The target was a DUF995 domain-containing protein from Rhodospirillales.

Target sequence: MYRLAFAVTLGLSALLQSPSGGHADEKLTAAEIQTLLEDRTALGNWRGTETRQYFEASGATVYLEKGGAPDEGKWKVDTAKNQYCSRWRRGGWACYDVETDGATYYWVTPGDDYRSPFTITDGRQMGF

Starting minibinder sequence: SRLARLDAAAEAFVEAQQASGVLSKRSSGDEDAFYARFARAFRRWVDRYQRRHRIRFSPPDYDSLFSLAYERLLALQ

A model of the two together, with the target as the first chain:
């Protein structure tokens, strides 16, 4: 009786040749956005200034730039369009897609190639 | 005031779009495509407006201005 063990070695070169089409960032669903943001703080950068934004489960949100005063608003997810929306002291809702490359998240305006990166941390982390 | 500054900027955006005719809502059947076209045109315009007037909108003010401008533009369609 002879058993032939067939070992298939996947070459490292296949990983180095990575899919030539690039990896398209993944768009989050409304449920994923809700889970990502609720009771968490987004850490970002706006024109060279560090920023924090905290998202309450109630739908309240607070924005803060390093060295600035807080600004208060509302947030929600749009389940039909799978978007994040915010509303501040003037006007109505402004909505964005949220995308990720696996390591970083991005606020993305539909139809625009500009993307604003952020990371997430648990709880209310509004200190600089 | 801060609110008056947002209103003025929103009005200036709408006037610029009406003058150019580039951004118009032609059909109710593709609201998402129009929103995307609006959003791109708005971002580019605001970048120029901020440089020209030497001002800086925070993200909350940007979002406020975005929604004001969108509402005003739709009211004229």
């Amino acid at each position: 009786m002879y058993r032939l063990a067939f070992a298939v070695t996947l070459g490292l070169s296949a990983l180095l040749q990575s899919p030539s089409g690039g990896h398209a960032d993944e768009k989050l669903t409304a449920a994923e956005i809700q889970t990502l943001l609720e009771d968490r703080t987004a850490l970002g950068n706006w024109r060279g200034t560090e920023t924090r934004q905290y998202f309450e489960a109630s739908g309240a949100t607070v924005y803060l730039e390093k060295g600035g005063a807080p600004d208060e608003g509302k947030w929600k997810v749009d389940t039909a369009k799978n978007q994040y929306c915010s509303r501040w002291r003037r006007g109505g809702w402004a909505c964005y897609d949220v995308e990720t490359d696996g390591a970083t998240y991005y606020w993305v305006t539909p139809g625009d190639d500009y993307r604003s990166p952020f990371t997430i941390t648990d709880g209310r982390q509004m200190g600089f | 005031s801060r609110l008056a500054r947002l209103d003025a900027a929103a009005e200036a955006f709408v006037e610029a779009q009406q003058a150019s005719g580039v951004l118009s809502k032609r059909s109710s059947g593709d609201e998402d495509a129009f929103y995307a076209r609006f959003a791109r045109a708005f971002r580019r315009w605001v970048d120029r407006y901020q440089r020209r007037h030497r001002i800086r909108f925070s993200p909350p003010d940007y979002d406020s201005l975005f929604s004001l401008a969108y509402e005003r533009l739709l009211a004229l369609q």

Every structure and binding outcome described here was computed, and none was measured.

## Variant 1: R40N, F57V, L68E

Against the starting design, the variant carrying R40N, F57V and L68E tied on predicted affinity. In binder helix 3, Glu68 lay against target Arg90 and Gly91 as leucine had, and added a salt bridge to Arg90. However, binder Asn40 lost the arginine's hydrogen bond to the target's Gly111 backbone, and binder Arg2 lost its salt bridge to target Asp71. Binder Val57 kept a backbone hydrogen bond to target Trp46, a bond that needs no particular side chain. Gains and losses may have cancelled, and the starting design remained the current lead.

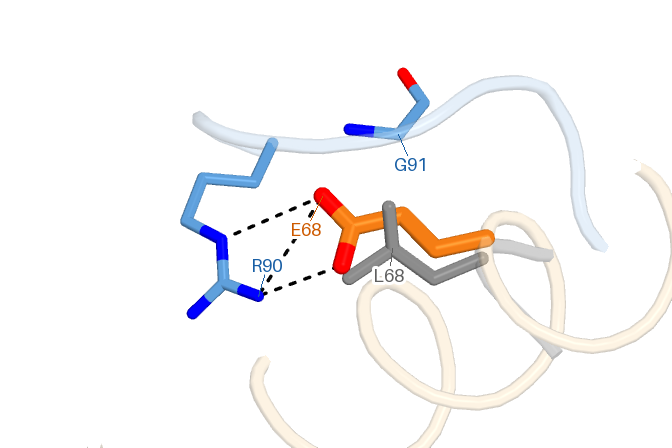
L68E beside target Arg90 and Gly91, with the old side chain in gray, the new one in orange and target residues in blue. The close-ups each come from a single predicted structure, whose polar contacts are dashed; the text follows the consensus of the predictions, so the two can differ.

## Variant 2: S67T

The S67T variant, set against the current lead, was a stronger binder in the prediction. Threonine kept this helix 3 position's hydrogen bond to the target's Gly92 backbone and extended its packing to target Gly91 and Ala94. The extra methyl group plausibly improved the fit against these small residues, although binder Tyr35 lost a hydrogen bond to the target's Cys95 backbone. S67T was carried forward.

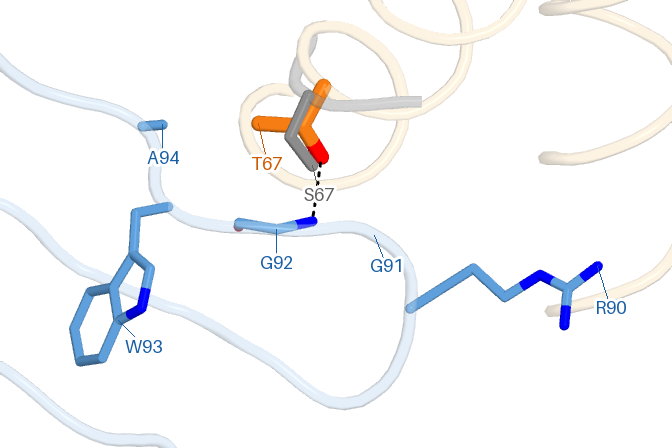
S67T with the target stretch from Arg90 to Ala94.

## Variant 3: R43M, R56S, D63T

Modelling R43M, R56S and D63T together suggested far poorer binding. In helix 3, binder Asp63 had hydrogen-bonded to target Ser86, Trp88 and Tyr96, and threonine kept only the bond to Tyr96. Replacing the binder's arginines removed salt bridges from position 43 to target Asp112 and Asp113, and from position 56 to target Glu65. The binder also shifted on the target. The lost polar contacts probably mattered, but no single mutation could be blamed.

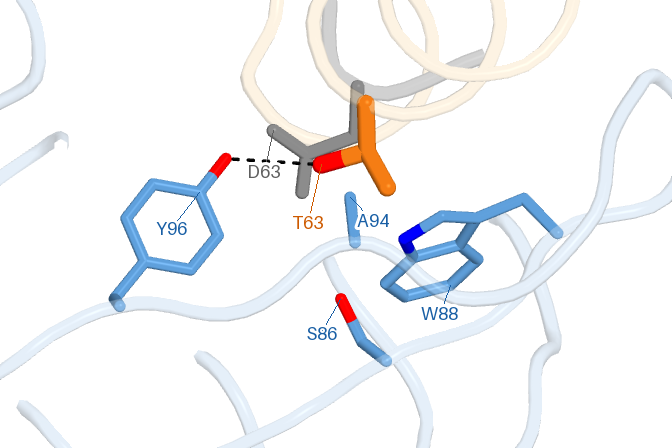
D63T among target Ser86, Trp88, Ala94 and Tyr96.

## Variant 4: P60R, D63N, S64R

After P60R, D63N and S64R, the binder was predicted to hold the target far more loosely than the current lead did. Binder Pro60 had nestled against target Tyr63, Asp71 and Trp88, while binder Ser64, next to the Asp63 network, had hydrogen-bonded to the target's Arg90 backbone. The variant could not be placed reliably, so its contacts were unknown. Two long arginines may simply not have fitted where compact residues had sat.

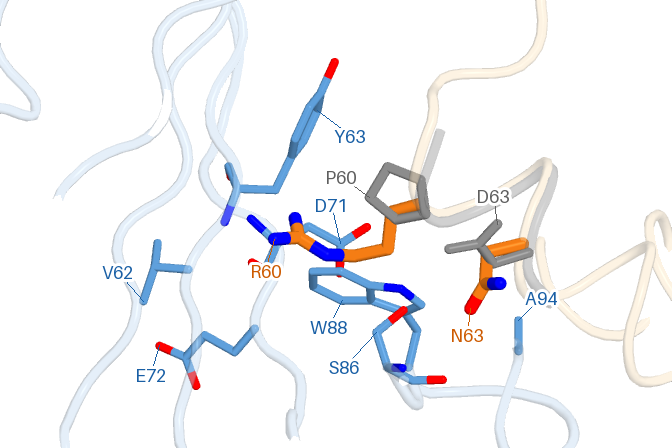
D63N and P60R laid onto the earlier design's pose, near target Tyr63, Asp71, Ser86 and Trp88.

## Variant 5: A16E

The A16E mutant was expected to bind the target much as the current lead did. Neither alanine nor glutamate at this helix 1 position made lasting contact with the target, which probably explained why the added charge mattered little. The mutation was not kept.

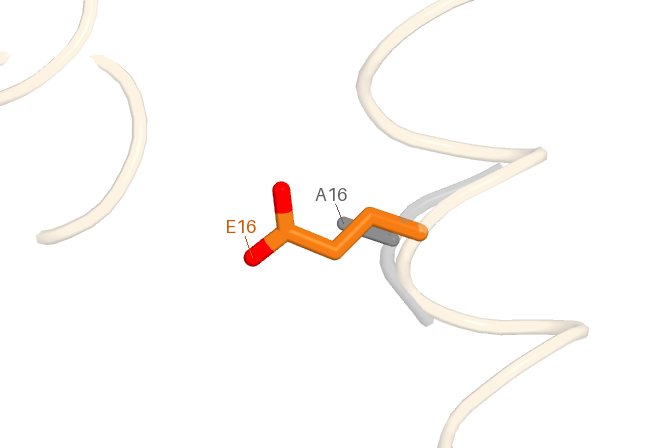
A16E, with no target residue near enough to be drawn.

## Variant 6: P59R, T67S

For the variant with P59R and T67S, predicted binding improved. In helix 3, binder Pro59 had rested on target Trp46 and Tyr63. Arginine kept those contacts, reached target Trp107 and hydrogen-bonded to target Gln53. Binder Tyr62 also gained contact with target Trp46, and binder Phe66 with target Thr109.

T67S restored the original serine, with its narrower packing, so this variant differed from the starting design only by P59R. That pointed to position 59 as the source of the gain, perhaps because a long side chain covered more of the target's aromatic cluster. The variant became the current lead.

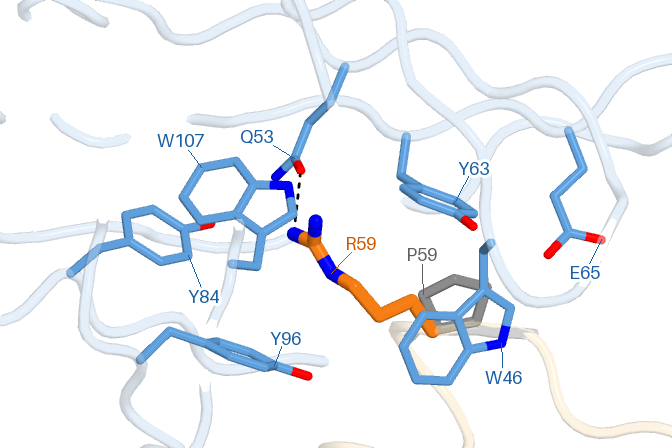
P59R with target residues including Trp46, Gln53, Tyr63 and Trp107.

## Variant 7: D32Q, R56N, D63V

Against the current lead, the variant with D32Q, R56N and D63V lost on predicted affinity. Binder Val63 touched target Trp88 but could not replace the aspartate's hydrogen bonds to target Ser86 and Tyr96. In the binder's loop, Asn56 gave up a salt bridge to target Glu65 and hydrogen bonds to target Thr49 and the Trp46 backbone. Binder Asp32 had only grazed target Lys81, so the other two mutations seemed the likelier causes.

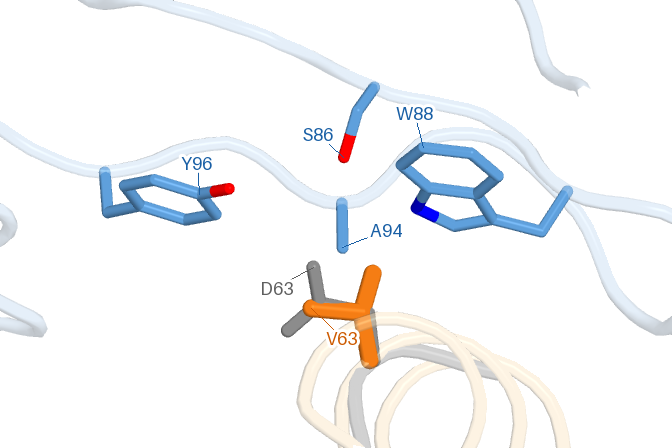
D63V facing target Ser86, Trp88, Ala94 and Tyr96.

## Variant 8: A8R, K25L, R59M

The variant combining A8R, K25L and R59M was computed to be a stronger binder than the current lead. Binder Met59 lost the hydrogen bond to target Gln53 but added target Tyr96 to its contacts with Trp46, Tyr63 and Trp107. Methionine's flexible, nonpolar side chain generally suits aromatic surroundings. Binder positions 8, in helix 1, and 25, in a loop, made no persistent target contact before or after, yet their contribution could not be excluded. All three mutations were carried forward.

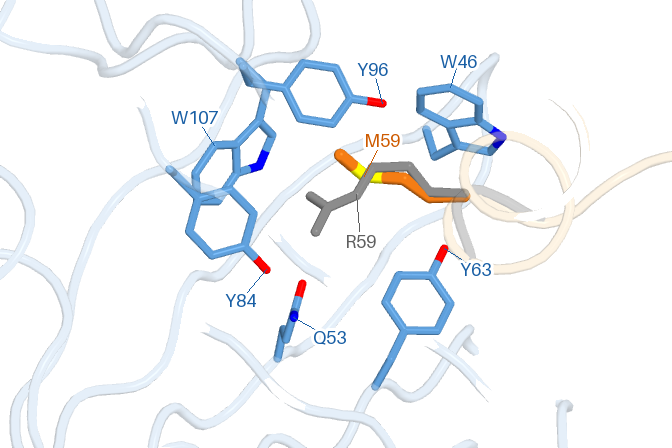
R59M near target Trp46, Gln53, Tyr63, Tyr96 and Trp107.

## Variant 9: Y62F, L68F

Modelling Y62F with L68F suggested much poorer binding. In helix 3, binder Phe62 still lay against target Trp46, despite lacking the tyrosine hydroxyl. Binder Leu68 had packed against target Arg90 and Gly91, whereas phenylalanine only brushed Gly91. Either the missing hydroxyl or the lost packing could have contributed, but these modest contact changes did not explain so large a drop.

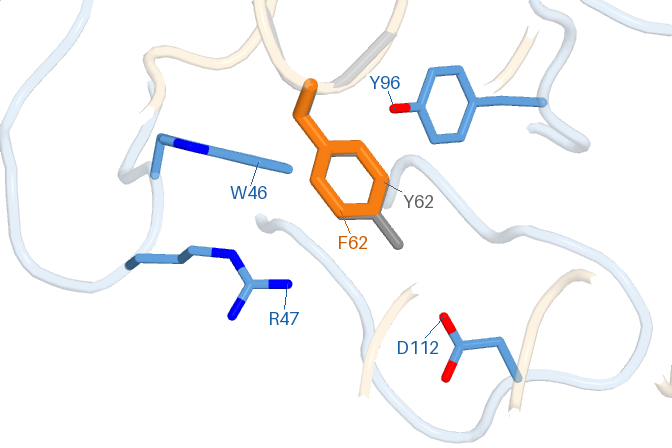
Y62F with target Trp46, Arg47, Tyr96 and Asp112.

## Variant 10: R2S, M59I, Y62F

After R2S, M59I and Y62F, the binder's modelled grip was far looser than the current lead's. Binder Ile59 kept contact with target Trp46 and Tyr63 but lost Tyr96 and Trp107, consistent with its shorter, branched shape. Binder Ser2 lost the salt bridge to target Asp71, while binder Phe62 again stayed against target Trp46. Y62F had now appeared in two large losses, which cast suspicion on removing the hydroxyl without isolating its effect.

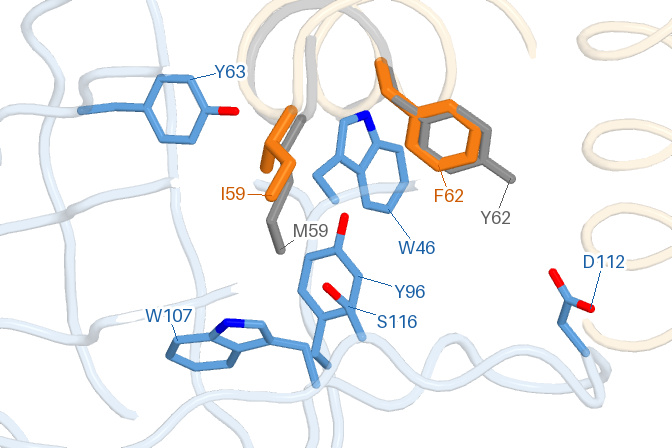
M59I and Y62F near target Trp46, Tyr63, Tyr96, Trp107 and Asp112.

## Variant 11: M59R

The M59R mutant was expected to bind about as avidly as the current lead. Binder Arg59 recovered the hydrogen bond to target Gln53 and gave up packing against target Tyr96, apparently an even trade. Methionine alone therefore did not seem to explain the gain in variant 8, and A8R or K25L may have helped in ways the contacts did not show. Met59 stayed.

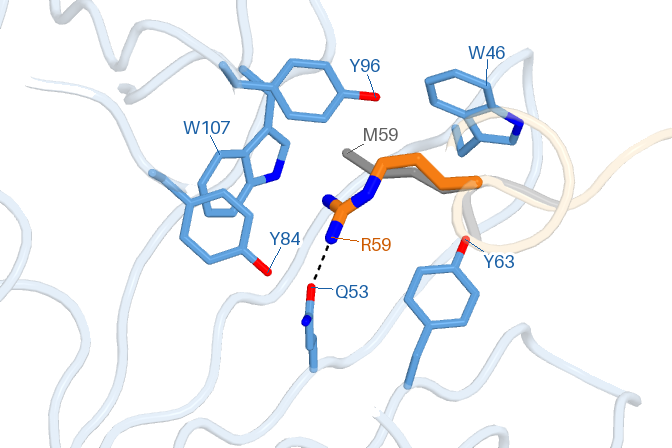
M59R among target Trp46, Gln53, Tyr63, Tyr96 and Trp107.

## Variant 12: Q18E, M59R

For the variant with Q18E and M59R, predicted binding persisted essentially unchanged. Binder position 18, in helix 1, had no stable target contact with either side chain, and Arg59 again exchanged target Tyr96 for Gln53. Comparison with variant 11 suggested that Q18E had little effect. Neither mutation was kept.

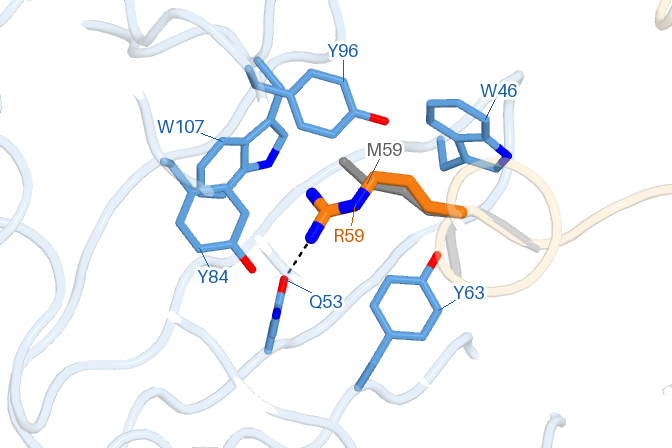
M59R in variant 12, with target Gln53 and aromatic residues including Trp46 and Tyr96.

## Variant 13: R2A, M59R

Against the current lead, the variant with R2A and M59R tied on computed affinity. Alanine removed the salt bridge from binder helix 1 to target Asp71, but also removed a positive charge near target Arg89, and these effects may have balanced. Binder Arg59 behaved as before, and binder Arg56 gained a hydrogen bond to the target's Trp46 backbone. The current lead was retained.

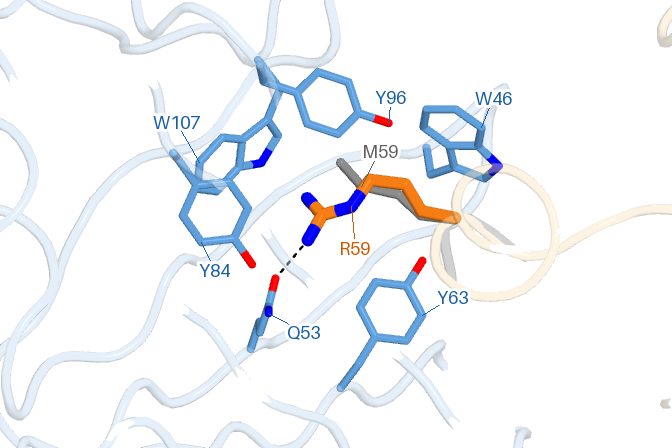
M59R in variant 13, beside target Trp46, Gln53, Tyr63 and Trp107.

## Variant 14: R43S

The R43S variant, set against the current lead, was predicted to be an equivalent binder. In helix 2, Arg43 had formed a salt bridge with target Asp112 and leaned on target Tyr114, while sitting near the like charge of target Arg47. Serine offered a hydrogen bond to Asp112 without that repulsion, which perhaps compensated for the lost contacts. It was not carried forward.

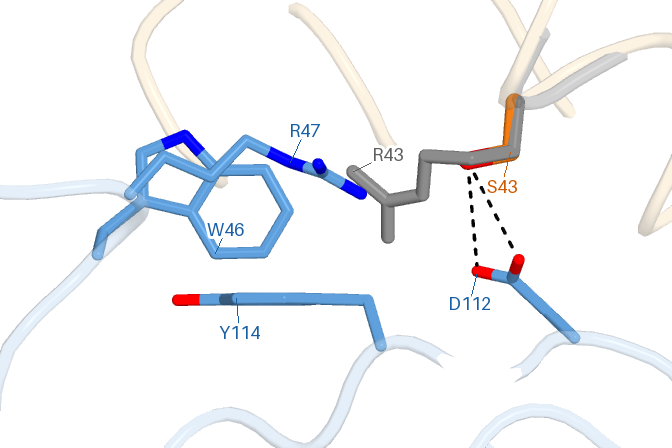
R43S with target Trp46, Arg47, Asp112 and Tyr114.

## Variant 15: A39S, P60R

Modelling A39S with P60R suggested far poorer binding. Binder Arg60 kept the proline's contacts with target Tyr63, Asp71 and Trp88 and added a salt bridge to Asp71. In helix 2, where alanine had only skimmed the target, Ser39 gained a hydrogen bond to the target's Pro110 backbone. The contacts thus did not explain the loss. Proline's compact, rigid ring may have mattered near the start of helix 3, as variant 4 also hinted, but P60R was never tested alone.

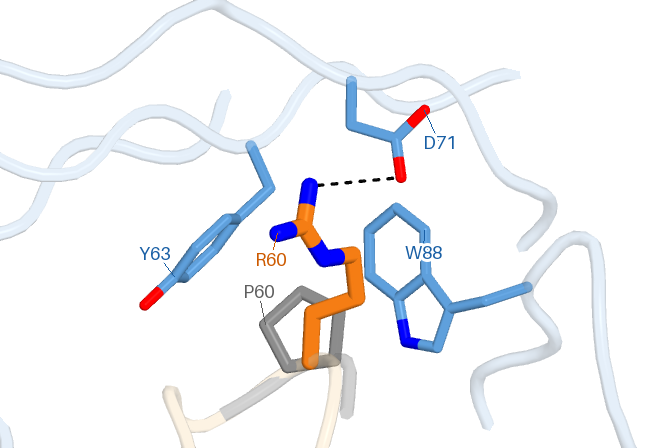
P60R against target Tyr63, Asp71 and Trp88.

## Variant 16: R2Y

After R2Y, the binder was predicted to hold the target about as tightly as the current lead did. Tyrosine lost the salt bridge to target Asp71 but packed against target Arg89, and binder Leu3 and Leu6 gained contact with target Arg90. Together with variant 13, this suggested that the binder's Arg2 was dispensable. R2Y was not kept.

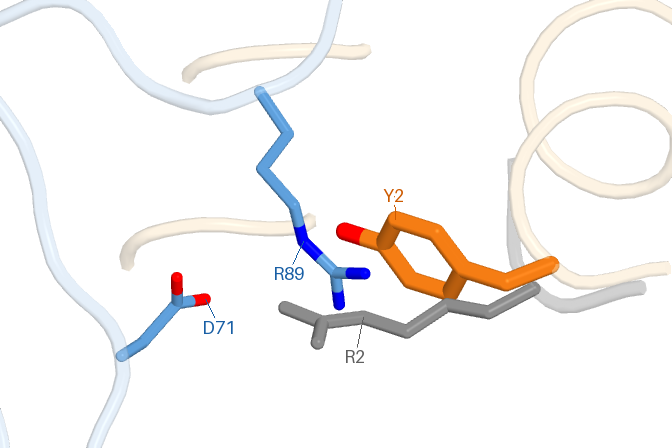
R2Y near target Asp71 and Arg89.

## The final design and what the target wants

The best design was variant 8, which differed from the start by A8R, K25L and P59M. It was predicted to bind far better than the starting design, with a confidently modelled interface.

Final sequence: SRLARLDRAAEAFVEAQQASGVLSLRSSGDEDAFYARFARAFRRWVDRYQRRHRIRFSMPDYDSLFSLAYERLLALQ

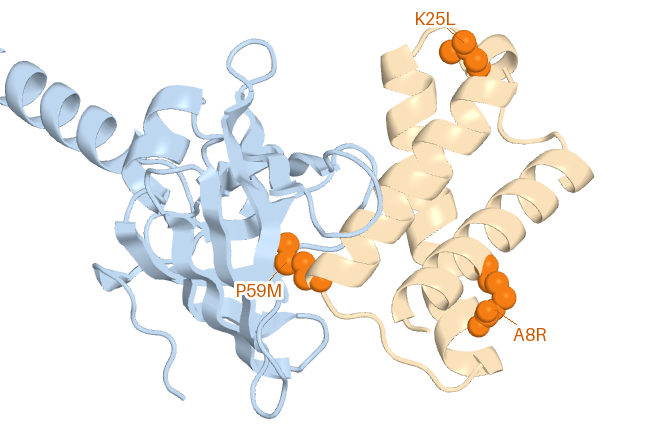
The final complex, with the target in pale blue, the binder in pale orange and side chains that differ from the start as orange spheres.

The predictions favored an interface carried by binder helix 3. The clearest preference was for a long, unbranched methionine or arginine at position 59, reaching across target Trp46, Tyr63 and Trp107. Around it, the best designs kept a compact Pro60, a tyrosine at 62 against target Trp46, and Asp63 accepting hydrogen bonds from target Ser86 and Tyr96. Small hydroxyl-bearing residues, serine at 64 and serine or threonine at 67, suited the backbone of the target's Arg90 to Gly92 loop, with threonine ahead in the one direct comparison. Outside the helix, binder Arg56 paired with target Glu65.

The predictions disfavored variants that replaced binder Pro60, Tyr62, Asp63 or Arg56, or introduced Ile59 or Phe68, although each of these changes came with other mutations. Binder positions 2, 16, 18 and 43 tolerated substitution. An added salt bridge was no guarantee of better predicted binding, and the favored route was to cover the target's aromatic cluster while preserving the hydrogen bonds beside it.